Mutating a minibinder against a HAD family hydrolase

The target is a hydroxymethylpyrimidine pyrophosphatase-like HAD family hydrolase from Amnibacterium.

Target sequence: MTMTGPGRTLYVSDLDDTLLGADGELSGTARSTLTRLLAEGTQFTVATARSPLTTRRALGDLPLSLPFVAYSGATAVHPDGAEPLWWEHFDARALKPLVGAALAAGVTPLVFWLDGAEDRISWVRGAETSGVDTFLESRQGDPRLAPVDGWDEVDHDTGFFVSIRGEYPVVRRLSRMIRAISWGTGCSLALAGTRESGVGVLDVTAAGATKGSGVRRLAEDHGFTRIVAFGDGANDLPLFAEADESYATAGASDEVKAAATAVLDDREDAVVHFLAEQAARAEV

Starting binder: SLLHEATALIAFYAYKAIVALEDKLESLAENEGVPKEELDKIASKEADKILEEYRDKIIEMVKEHLGIKDEKEAERVAERIIKLAKKAMLKYLQ

A model of the two together, with the target as the first chain:
Amino acid sequence: MTMTGPGRTLYVSDLDDTLLGADGELSGTARSTLTRLLAEGTQFTVATARSPLTTRRALGDLPLSLPFVAYSGATAVHPDGAEPLWWEHFDARALKPLVGAALAAGVTPLVFWLDGAEDRISWVRGAETSGVDTFLESRQGDPRLAPVDGWDEVDHDTGFFVSIRGEYPVVRRLSRMIRAISWGTGCSLALAGTRESGVGVLDVTAAGATKGSGVRRLAEDHGFTRIVAFGDGANDLPLFAEADESYATAGASDEVKAAATAVLDDREDAVVHFLAEQAARAEV
Amino acid sequence: SLLHEATALIAFYAYKAIVALEDKLESLAENEGVPKEELDKIASKEADKILEEYRDKIIEMVKEHLGIKDEKEAERVAERIIKLAKKAMLKYLQ
């Protein structure tokens, strides 16, 4: 911390349904505009529930120089694939209750853990439920996939993320139960889905591991004094809470919009458009 | 520790009790206007009944899953699992 003048501002966007288009891609216009803004000195990164691998694929050759927050704050990594800056893993006591709760609901959980330096995704072989099958359909050839014959094959000391996927009413009930039960370990929960969609995804990280905590840590480590955040979902609320200004997408729920400083214009590439407008104002 | 190993069973039977009881309590509150203090008493009594129906199965799981061969010790552990599952279920319903 060497200067007390106007703070250095970090811009942080959620990836899916915020920075990326509906097709899960960064548009050509957004890519060219961001590339220019980054070259002009805009301090920008992303915070996402995605793994580092799939985040790098989505960003492609975008010239990010800052680390990004992955696995909803369980880790932060450099765009070039260097060693992670940190891992936030569960207390070893948390994993068995999470698995037990999911199994009681008839849902096979996906458990993410570290095998040395490698992140692995495990489930019990032959016990797949529909949520696991759907997860696997999009991840053929993913080197992280490591099905097991029993949970003793997972190193419980290194678990950092659990995904529980199934029918929305079942997954919502699990979320409420896990929040209500305190076994001294605590967890951070992010529920996606609606009654209307019928599909639920419950992602679980270590207590205090959120997009918000990850971005705050990143900002502190790199000397940023101000955070401006963009998001669309309930899992972005912790990010908004750590930001000095926050912007919800036009498609966000009323809850998310109410928590934000303001709502972005209803347009394609709204985040990138906002960043370009901010850069133009600073030049005047 | 033994309690650490039992936490999966606690979560499992807490969830079973929640599923068995949640709709009934919701109906009593919404359709019959039962006040919260009375709902809490009903929930506590019904949880005891539901979890007692699982008692023998819980003892079996303690012996098989936790490797406790002594019958009295398995019963003692099962009783603790039932108490903790009830506590978890009642906390959920608040």

Every structure here, and every gain, loss or lack of change in binding, is computed rather than measured.

Is H4L/T7G/K87E tolerated without loss of affinity? The starting binder cannot be placed reliably on the target, so H4 and T7, in its first helix, and K87, in its third, have no assignable partners.

Prediction: Yes, affinity even improves, and all three mutations are kept. L4 rests against target R93, G7 grazes target P97, and E87 makes no lasting contact. A greasier position 4 and a smaller position 7 may help the helix settle, but their effects cannot be separated.

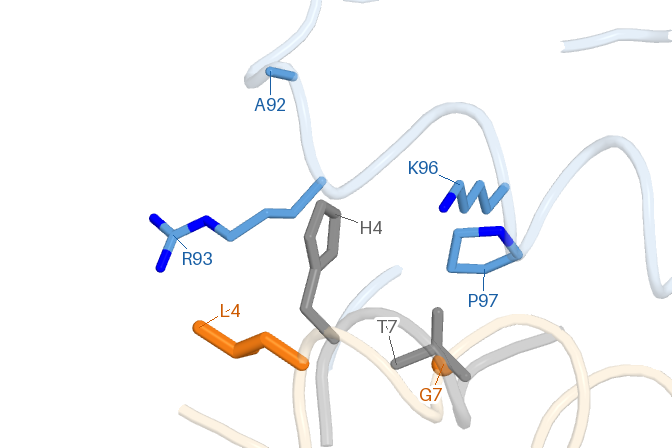
H4L and T7G near target A92, R93, K96 and P97, with old side chains gray, new ones orange and target residues blue. Each close-up shows one of several predicted models, with close polar atoms joined by dashes; some don't hold up in repeat predictions, and the text doesn't count them.

True or false: E22L would cost the binder some binding. E22, in the first helix, forms salt bridges with target R173 and R176.

Prediction: True, binding is lost, and the binder's placement becomes uncertain. Leucine cannot pair with arginine's positive charge, so the mutation probably removes an anchor.

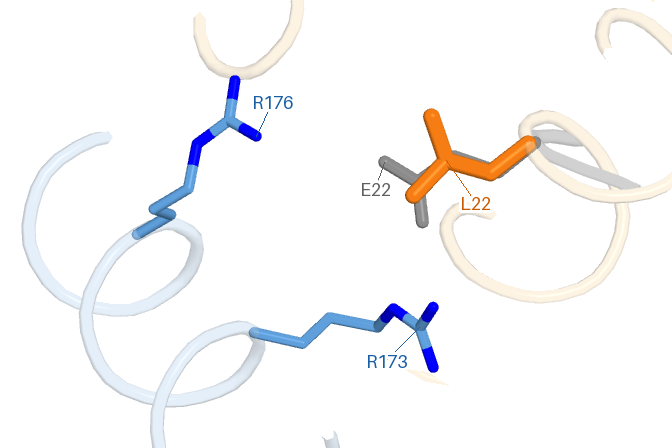
E22L beside target R173 and R176.

Does A88F strengthen or weaken the complex? A88, in the binder's third helix, sits against target I181.

Prediction: It weakens it, leaving no dependable binding arrangement. The phenyl ring may be too large for a space that suits a methyl group.

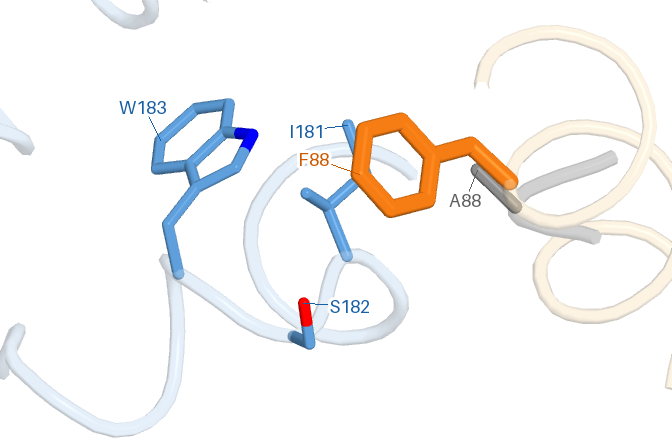
A88F beside target I181, S182 and W183.

Is A11G tolerated without loss of affinity? The methyl group of A11, in the binder's first helix, meets target P97 and A101.

Prediction: Yes, and affinity improves greatly, so G11 joins the best design so far. It only skims target P97, G100, A101, M177 and W183, while binder L4 gains contact with target A92 and binder Y15 with target A101. Glycine usually destabilizes helices, but here losing the side chain probably lets binder and target nestle closer.

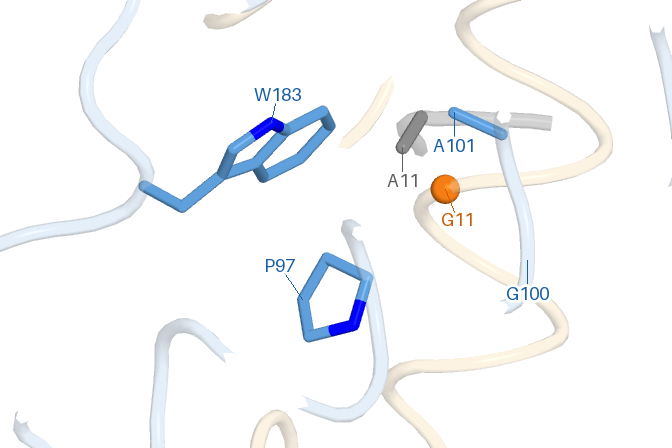
A11G among target P97, G100, A101 and W183.

True or false: G11N would cost the binder some binding. G11 lies lightly over the target patch around P97, G100 and A101.

Prediction: True, much binding is lost. N11 hydrogen-bonds to target W183 and the backbone of P97, and presses on P97, A101 and I181, but binder L4 leaves target A92. The new bonds apparently cannot repay the cost of wedging a polar side chain into this tight spot.

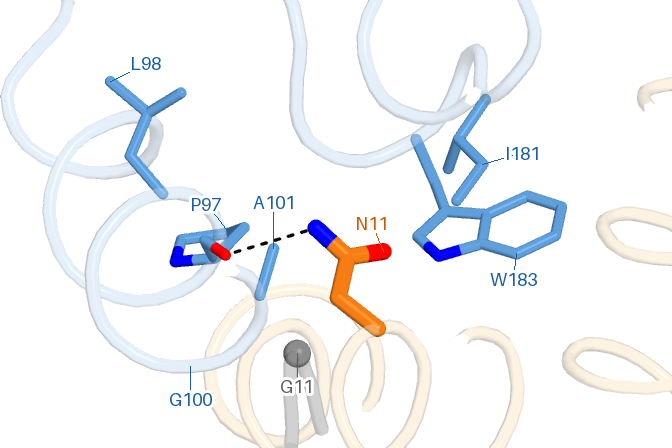
G11N among target P97, A101, I181 and W183.

Does E22L strengthen or weaken the complex now that the binder carries G11? In this design, E22 pairs with target R173.

Prediction: It weakens it greatly. L22 finds no stable partner on the target. The charge pair seems to matter even with a better fit elsewhere on the helix.

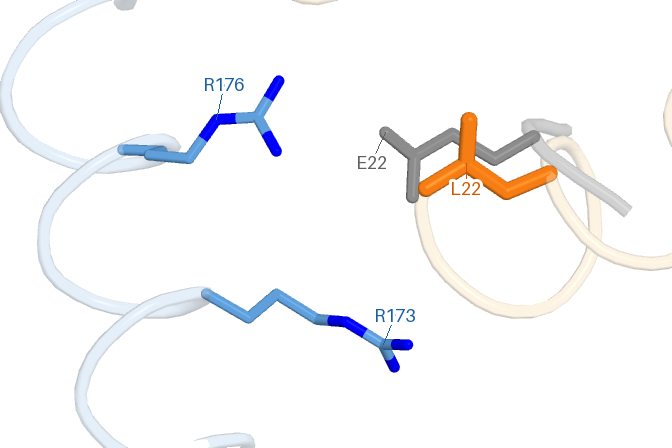
E22L near target R173 and R176.

Is G11V/A14W/E22F tolerated without loss of affinity? Along the binder's first helix, G11 skims the target's P97 patch, A14 brushes target W183, and E22 pairs with target R173.

Prediction: No, affinity falls sharply, and the binder has no reliable position. Crowding and the missing charge are both plausible causes, though no single mutation can be blamed.

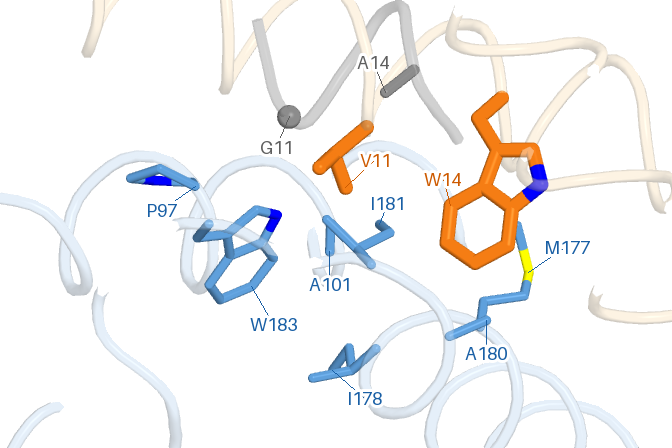
G11V and A14W near target P97, A101, M177, I181 and W183.

True or false: I81A would cost the binder some binding. I81, in the third helix, has no regular contact with the target.

Prediction: False; it gains binding, and A81 is carried forward. A81 also stays clear of the target, but binder L3 now meets target W183, and binder L84 forms a backbone hydrogen bond with that tryptophan. The effect looks indirect, perhaps a resettling of the binder's helices.

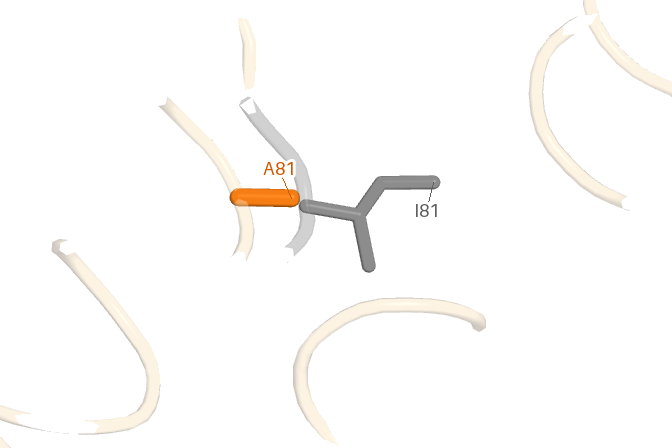
I81A, with no target residue close enough to be drawn.

Does G11R strengthen or weaken the complex? G11 now just reaches target P97, G100 and A101.

Prediction: It weakens it severely, and no trustworthy arrangement remains. This close, largely nonpolar patch probably has neither room for arginine nor a partner for its charge.

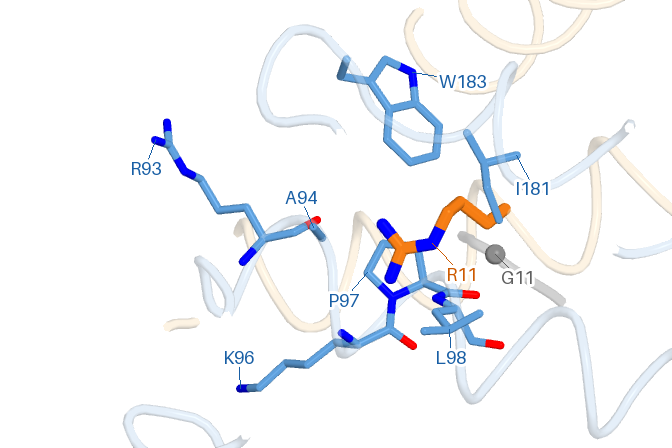
G11R, laid onto the earlier design's pose, among target R93, K96, P97, I181 and W183.

Is L4Y tolerated without loss of affinity? Binder L4 lies against target A92 and R93 and makes a backbone hydrogen bond with target K96.

Prediction: No, affinity drops steeply. Y4 contacts target A92 and K96, but the binder shifts. Its L3 loses target R93 and W183, and its L84 loses the hydrogen bond to W183. The larger, stiffer ring probably pushes the helix out of its seat.

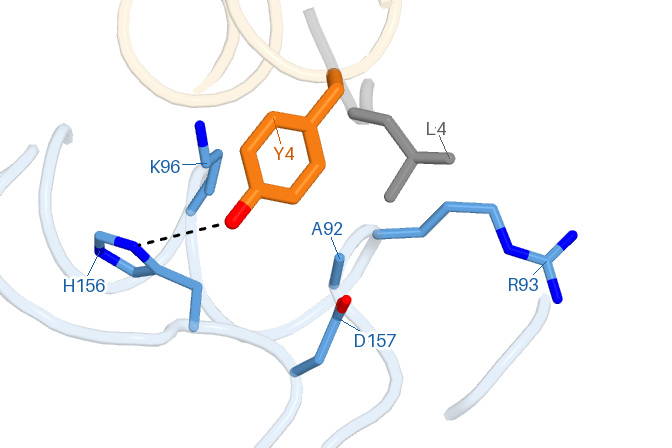
L4Y near target A92, R93, K96, H156 and D157.

True or false: A8I/L84E/E87M would cost the binder some binding. Binder A8 grazes target K96, P97 and G100. In the third helix, L84 leans on target W183 and shares a backbone hydrogen bond with it, while E87 brushes the same residue.

Prediction: True, binding is lost. I8 reaches target K96, V99 and W151, but neither E84 nor M87 holds a contact, and binder L3 loses target R93 and W183. Uncovering the tryptophan may outweigh the new packing, although this trial cannot apportion the loss.

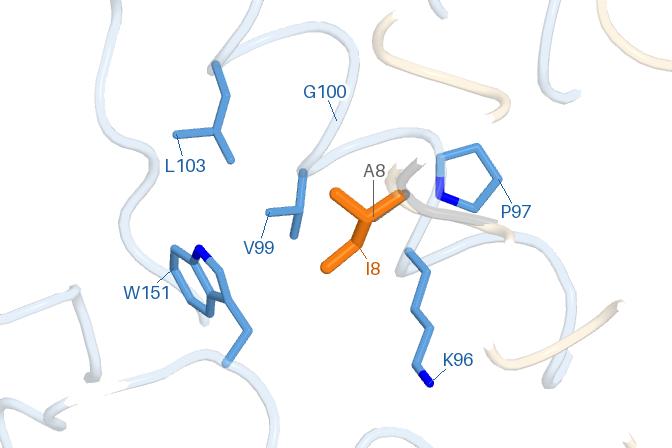
A8I near target K96, P97, V99, G100 and W151.

Does A85I strengthen or weaken the complex? A85, in the binder's third helix, has no consistent target partner.

Prediction: It strengthens it, and I85 enters the best design so far. I85 only just touches target W183. Meanwhile binder K16 leaves target A104, and binder K91 approaches the like-charged target R179. These contacts do not explain the gain; better packing within the binder is one possibility.

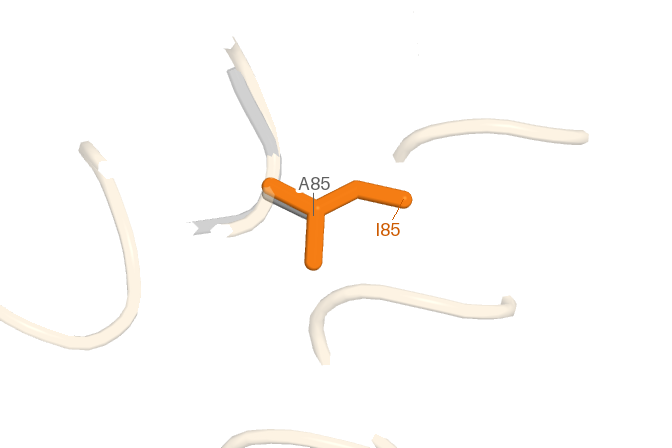
A85I, with no target residue near enough to be shown.

Is L3I tolerated without loss of affinity? L3, at the start of the binder's first helix, sits against target R93 and W183.

Prediction: No, affinity is lost. I3 keeps both partners and adds target P97. Binder Y15 gains target R173, binder A88 gains target I181, and binder K91 moves away from target R179. None of this accounts for the decline, though isoleucine's branch near the backbone may suit the helix less well.

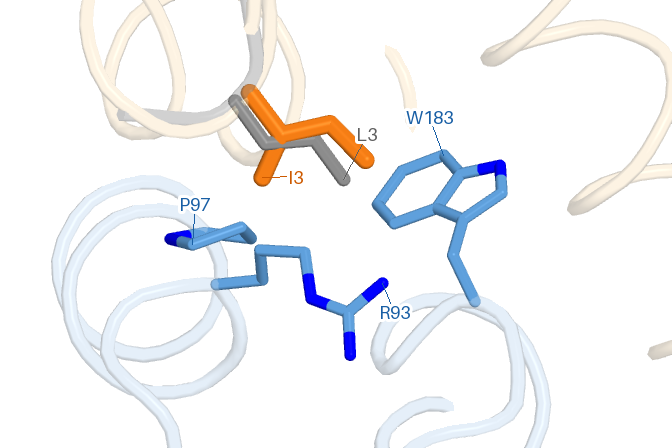
L3I beside target R93, P97 and W183.

True or false: G11Y would cost the binder some binding. G11 still makes only faint contact with target P97, G100 and A101.

Prediction: True, and the loss is large. Y11 presses against target P97, A101, M177 and I181, and the binder moves. Its A8, Y15 and K16 gain contacts with target K96, R173 and A104, respectively, but its L3 and L4 lose target R93, and L4 also loses A92. As with the other side chains tried here, the likely problem is lack of room.

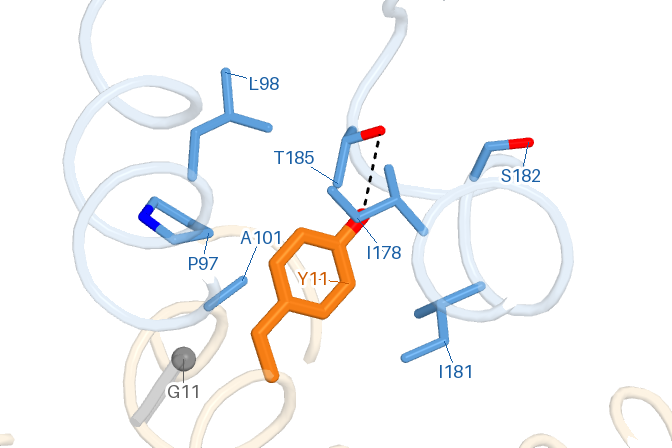
G11Y among target P97, A101, I178 and I181.

Does G7S strengthen or weaken the complex? Binder G7, one helical turn before G11, skims target K96 and P97.

Prediction: It weakens it. S7 bears more firmly on both, but binder L3 loses target R93 and W183, and binder L4 loses its backbone hydrogen bond with K96. Even serine seems big enough to lift this end of the helix.

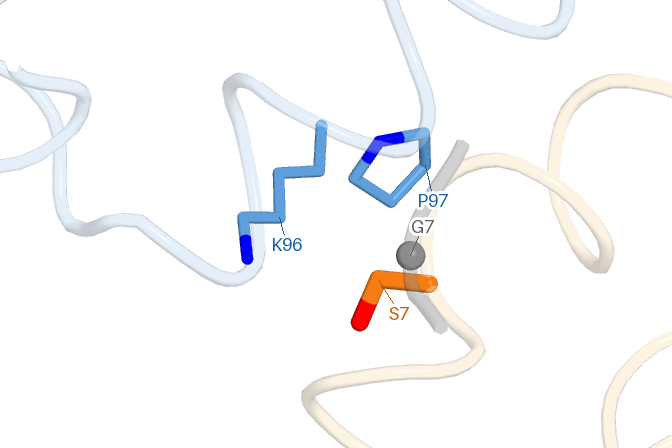
G7S beside target K96 and P97.

Is Y92F tolerated without loss of affinity? Y92, near the end of the binder's third helix, hydrogen-bonds to target R176 and lies against R176 and M177.

Prediction: Yes, affinity is about unchanged, and the best design so far keeps Y92. F92 gives up the hydrogen bond but retains the packing against both residues, which suggests that the ring matters more than its hydroxyl.

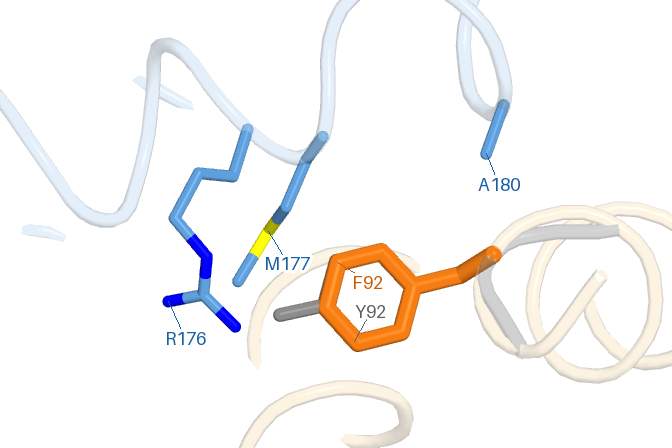
Y92F beside target R176, M177 and A180.

The best design overall comes from the A85I trial and carries H4L/T7G/A11G/I81A/A85I/K87E. It is predicted to bind far better than the starting binder, with a confidently modelled interface.

Final binder: SLLLEAGALIGFYAYKAIVALEDKLESLAENEGVPKEELDKIASKEADKILEEYRDKIIEMVKEHLGIKDEKEAERVAERAIKLIKEAMLKYLQ

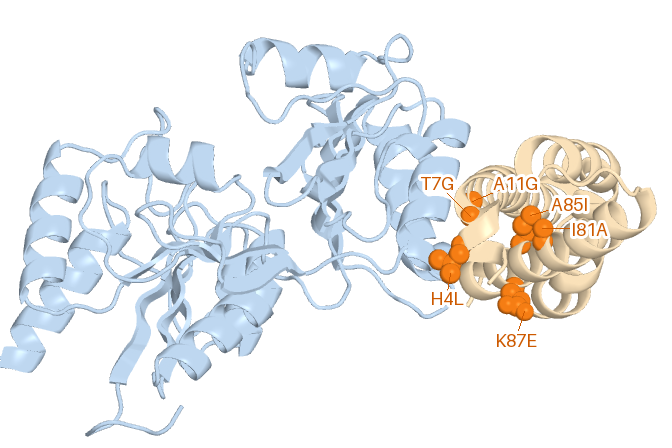
The whole final complex, with the target pale blue, the binder pale orange and side chains that differ from the start as orange spheres.

What does this target want from a binder? The predictions favor a first helix lying close over target P97, G100 and A101, with glycine at binder positions 7 and 11. Leucine is preferred at positions 3 and 4, which together cover target A92, R93 and W183. Position 22 favors glutamate, facing target R173 and R176. Binder I10, F12, Y15, I18 and V19 supply further packing, and D23 another salt bridge to target R173, though none of these was mutated.

On the third helix, the predictions favor a small residue at 88 and an aromatic ring at 92, against target R176 and M177. Binder L84 appears useful against target W183, though it was only changed in combination. Alanine at 81 and isoleucine at 85 seem to help indirectly.

The models argue against side chains at 7 or 11, large rings at 4 or 88, and a hydrophobic replacement for E22. Extra contacts at one position often come with weaker predicted binding when the rest of the helix loses its hold.